The target is prokineticin Bm8-b from Bombina maxima: AVITGVRDRDAQCGSGTCCAASAFSRNIRFCVPLGNNGEECHPASHKVPYNGKRLSSLCPCNTGLTCSKSGEKYQCS

The starting binder is an 88-residue miniprotein: GLRVTFIKIDLPLDFFLSELKDADYVKINDQEKVKKAKKDVKDVPEEFKNIDVEKYEIYLFKLKGSNNRILLFQDKKSKKIRMIFFQN

Predicted starting complex, target first:
Amino acid sequence: AVITGVRDRDAQCGSGTCCAASAFSRNIRFCVPLGNNGEECHPASHKVPYNGKRLSSLCPCNTGLTCSKSGEKYQCS
Amino acid sequence: GLRVTFIKIDLPLDFFLSELKDADYVKINDQEKVKKAKKDVKDVPEEFKNIDVEKYEIYLFKLKGSNNRILLFQDKKSKKIRMIFFQN
């Protein structure tokens, strides 16, 4: 899918997304889909909605999924 | 593997040049270089298929500390910016 628009905080994003930092600039954020099964996640991610400016390029896992360690990485499952 | 992200951004070019000041970039004026930059991209959205050097100002950024690249193109008339972000 195509990411449209720059945002600052989760409140500016629709359901099923979070306002994640871009991988190329900590000052640029996009509404990015929540992590689905098998996608990488960060175990310390703030729950949606987070009122601050996210510093991670990874959103929390989607509803019903948990960010758990799988081998060397954390993944939604 | 290669991860490709397609992004439409409604921010000025100067802002991006400032935010990406630590990246080396070149301006692309050659249609064949545009084609080469996109050659391995699958499932290209319609809005990103026809990047014409006559219609767009085109920049290729190489991000420091990685093999990541950004192909940025700005419509010369509307000034709207689209980006293709390549992550290895």

The site combines the target's N-terminal segment, A1 to V6, with a loop bearing F24 and I28 and a strand bearing F30 and V32. At the start, the binder's first strand pairs with the N-terminal backbone, its first helix lies against target I28, and its last two strands meet target F24.

All structures and shifts in affinity described here come from computation, and none has been checked by experiment. Each design is made from the template, the best binder so far, and compared with it. Residues belong to the binder unless marked as the target's.

## Design 1

L11S+F85W lowers predicted affinity. In the template, loop residue L11 rests on target V6, and F85 in the fifth strand covers target A23 and F24. The variant cannot be placed reliably on the target. Lost nonpolar contact or crowding by tryptophan could be responsible, and neither replacement is kept.

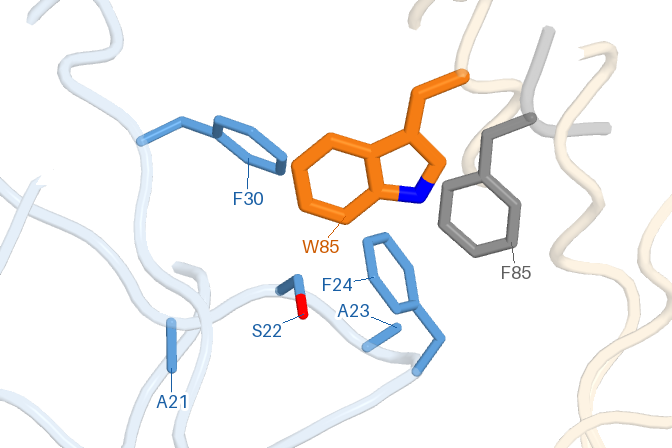
F85W beside target S22, A23, F24 and F30, with the old side chain gray, the new one orange and target residues blue. Each close-up shows one of several predicted models, with close polar atoms joined by dashes; the text goes by what most predictions agree on, which may be fewer bonds.

## Design 2

With I9S+K36E, predicted affinity is higher, and this design becomes the template. I9 in the first strand lay against target V6 and F30, whereas serine only grazes V6. The pose shifts, moving the backbone hydrogen bond of F6 from target I3 to T4. Position 36, in the second helix, has no lasting contact either way, so the gain may come from the new strand pairing.

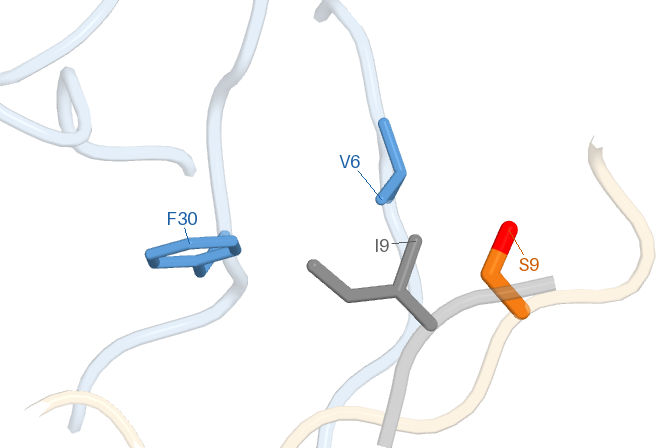
I9S with target V6 and F30.

## Design 3

K8E+K62L+F85Q raises predicted affinity, and all three replacements carry forward. E8 preserves the first strand's contact with target I3 and backbone bond to target T4. L62, in the third strand, brushes target F24. Q85 gives up target F24, keeps target F30 and hydrogen-bonds to target S22. Elsewhere, R3 forms a salt bridge with target E39. No single replacement can be credited.

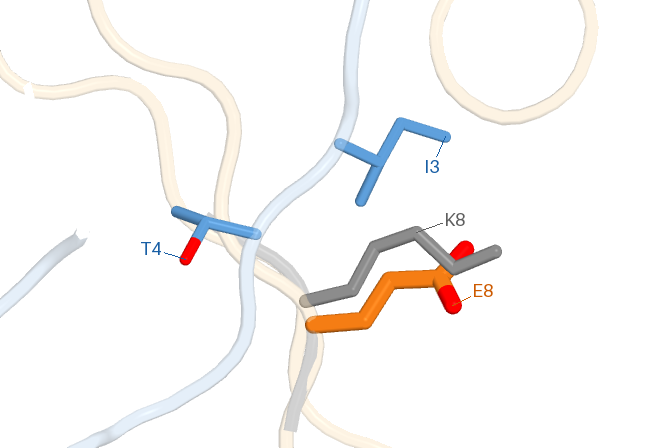
K8E with target I3 and T4.

## Design 4

L62V+M83W leaves predicted affinity about the same, so the template stands. Valine, like leucine, only skims target F24. In the fifth strand, W83 reaches target V6 and I28 as well as F30, methionine's partner. The R3 salt bridge and the contact of L11 with target V6 disappear, perhaps offsetting the broader packing.

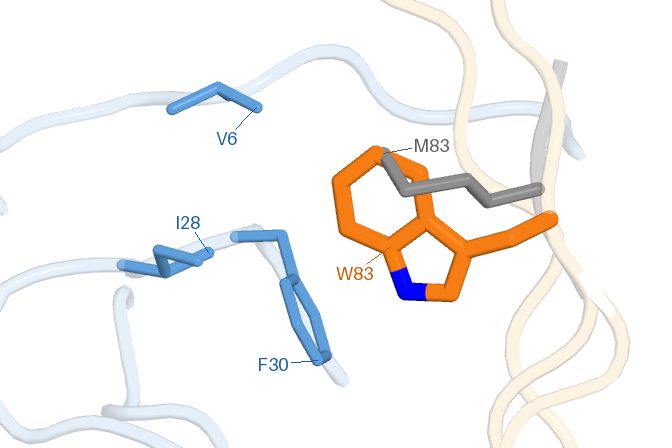
M83W with target V6, I28 and F30.

## Design 5

Predicted affinity is lower for T5Q+E8K+L62K, which is set aside. T5, in the first strand, lightly touched target T4 and F30 to V32; glutamine lies against target I3 instead. K8 bonds to the backbone of target I3 and G5 rather than T4, while position 62 remains marginal. This resembles the starting strand pairing, which may be the less favorable one.

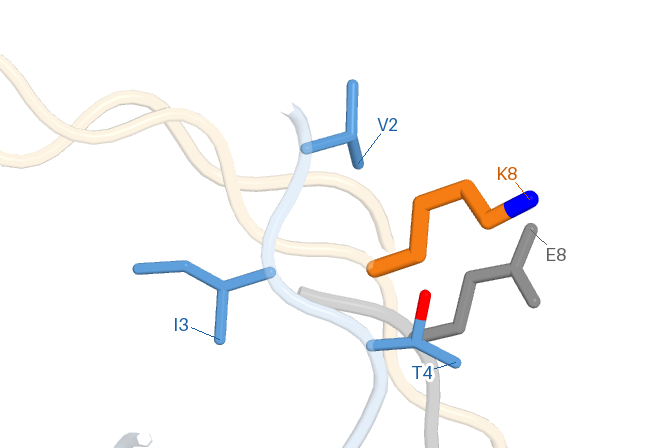
E8K with target V2, I3 and T4.

## Design 6

T5Y+L62K gives higher predicted affinity and a new template. Tyrosine turns threonine's glancing contacts into packing against target F30 and V32. In the first helix, F16 and L20 gain contact with target I28, although the R3 salt bridge is lost. Since position 62 still scarcely reaches target F24, the ring's fit on a nonpolar patch is the likelier explanation.

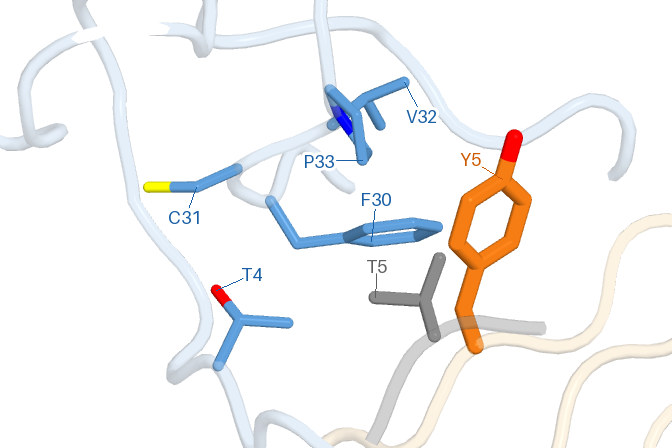
T5Y with target T4, F30, V32 and P33.

## Design 7

After I7N+F61I, predicted affinity is far lower, and the template is unchanged. I7 sat against target T4 and F30, while F61 in the third strand hardly touched target F24. No dependable pose emerges for the variant. A polar amide may suit the surface of target F30 poorly, but removing F61 could also disturb the binder's fold.

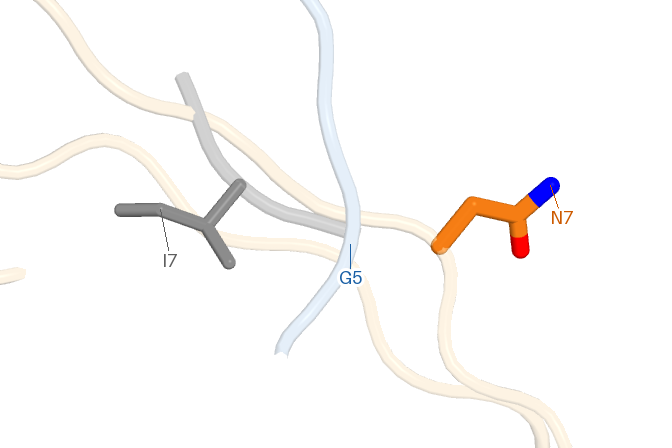
I7N near target G5, with the old binder laid onto the new pose.

## Design 8

E36S+Q85F+Q87E has higher predicted affinity and is adopted. Position 36 stays out of steady contact. F85 trades glutamine's hydrogen bond for packing against target S22, I28 and F30. Farther along the fifth strand, Q87 bonded to target S57; E87 instead bonds to target S22 and the backbone of target A23. The pair may share the work, one supplying nonpolar surface and the other hydrogen bonds, though their effects are not separated.

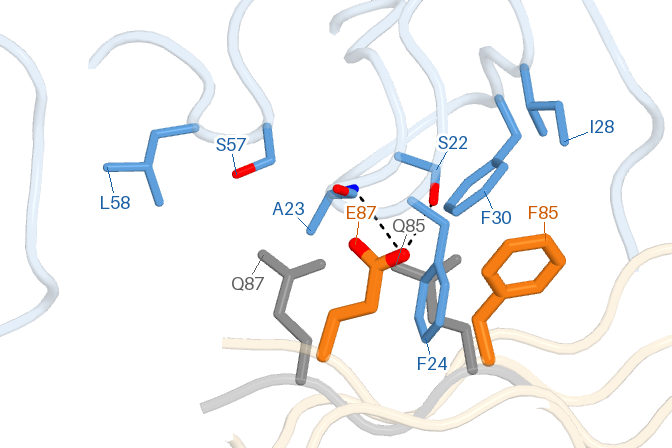
Q85F+Q87E with target S22, A23, F24, I28, F30 and S57.

## Design 9

Predicted affinity falls steeply with L11M+E47W+N68S, and these loop replacements are dropped. M11 loses leucine's contact with target V6, and W47 loses glutamate's with target I3. S68 still meets target F24, as asparagine did. E8 and F48 also leave target I3, and P45 leaves target A1, suggesting a looser hold on the N-terminal segment.

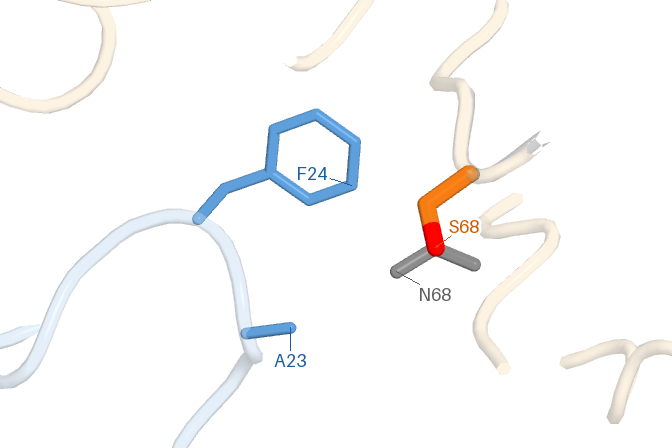
N68S with target A23 and F24.

## Design 10

For L63K+I70L, predicted affinity is slightly higher, enough to make it the template. Loop residue L63 lay against target A23 and F24. Lysine keeps the latter contact and hydrogen-bonds to the backbone of target A23, as its long chain and amine tip allow. In the fourth strand, L70 meets target F24 as isoleucine did. E87 loses its bond to target S22, which may limit the gain.

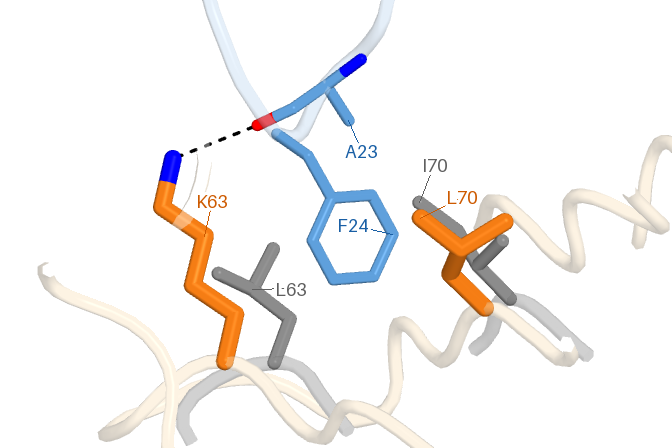
L63K+I70L with target A23 and F24.

## Design 11

Y5H+F85Q makes little difference to predicted affinity and is not retained. Histidine covers target F30 and V32 as tyrosine does. Q85 loses phenylalanine's contact with target F30 but bonds to target S22 and the backbone of target A23. A smaller ring may suffice at 5, and polar contacts may substitute for packing at 85, although opposing effects could also cancel.

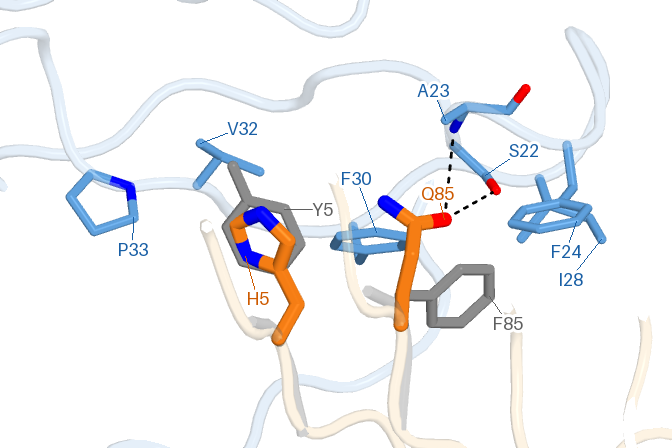
Y5H+F85Q with target S22, A23, F24, F30 and V32.

## Design 12

Y5T+K63L yields much lower predicted affinity, so the template stays. Threonine keeps target F30 but loses V32, and leucine keeps target F24 but loses the backbone bond to target A23. Because K63 arrived with only a slight gain, the missing ring at 5 is plausibly the larger cause.

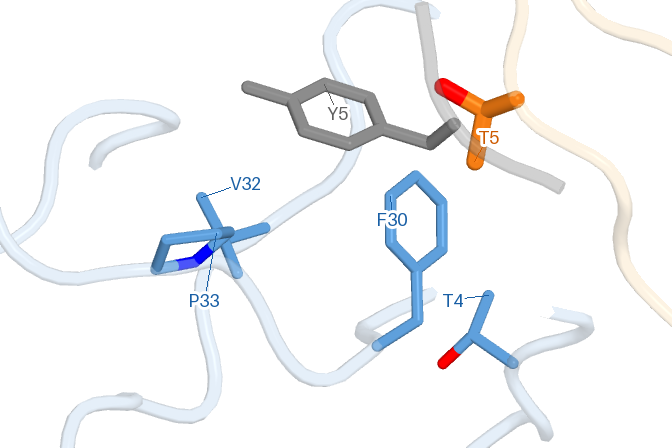
Y5T with target T4, F30, V32 and P33.

## Design 13

With Y5V+F6L, predicted affinity is far lower, and both replacements are discarded. Valine reaches target F30 but not V32, suggesting that nonpolar character alone cannot stand in for the ring. L6 keeps target I3 but loses phenylalanine's contact with target A1. The pose shifts, and new backbone bonds to target V2 apparently fail to compensate.

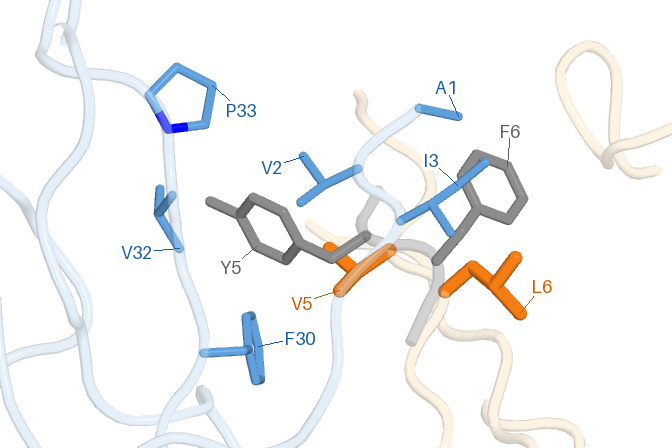
Y5V+F6L with target A1, V2, I3, F30 and V32.

## Design 14

L11K+N68D+F85E sharply lowers predicted affinity, leaving the template in place. In the template, L11 meets target V6, N68 meets target F24, and F85 meets target S22, F24 and F30. The variant has no trustworthy pose. Placing charges against these largely nonpolar surfaces probably carries a desolvation cost, but the blame cannot be apportioned.

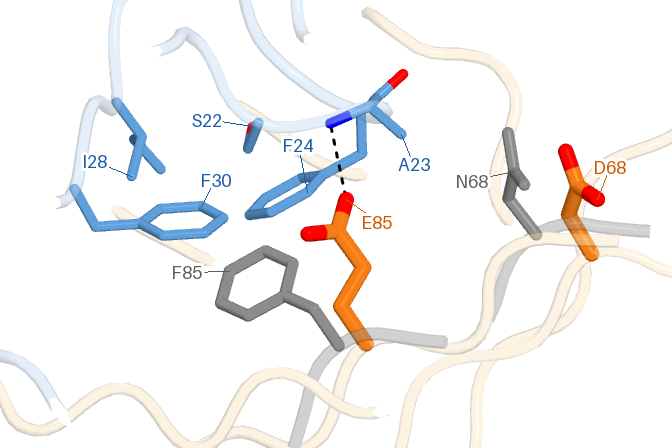
N68D+F85E with target S22, A23, F24, I28 and F30.

## What the target favors

Design 10 is the best overall, with far higher predicted affinity than the start. It carries T5Y+K8E+I9S+K36S+L63K+I70L+Q87E, and its interface is modelled with confidence.

Its sequence is: GLRVYFIESDLPLDFFLSELKDADYVKINDQEKVKSAKKDVKDVPEEFKNIDVEKYEIYLFKKKGSNNRLLLFQDKKSKKIRMIFFEN

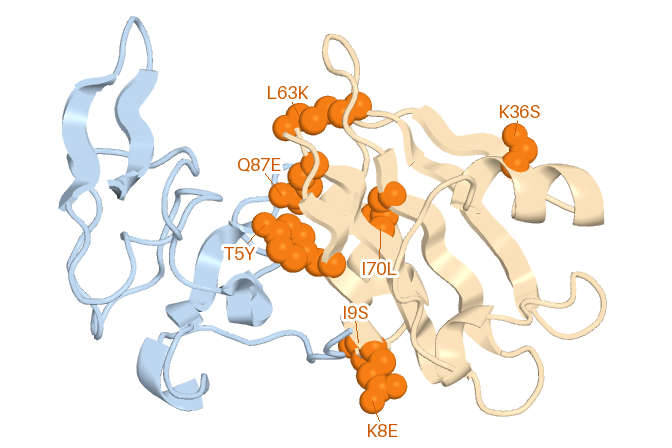
The final complex, with the target pale blue, the binder pale orange and side chains that differ from the start as orange spheres.

The predictions favor a first strand that pairs with target T4 through the backbone at positions 6 and 8. Along it they favor a ring at 5, tyrosine or perhaps histidine, spanning target F30 and V32, and nonpolar side chains at 6, 7 and 11 against target I3, F30 and V6, respectively. P45, E47 and F48 help enclose the target's N-terminus.

Around target F24 and I28, the favored surface is largely nonpolar, built from F16, L20, L70 and F85, with glutamine a possible alternative at 85. Long polar side chains supply hydrogen bonds: E19 to target S25 and N27, and K63 and E87 to the backbone of target A23.

Because the replacements come in groups, the cautions are inferences. The predictions disfavor short branched side chains in place of the ring at 5, a return to the starting strand pairing, loss of I7 or L11, and combinations that uncover target I3 or put acidic groups at both 68 and 85.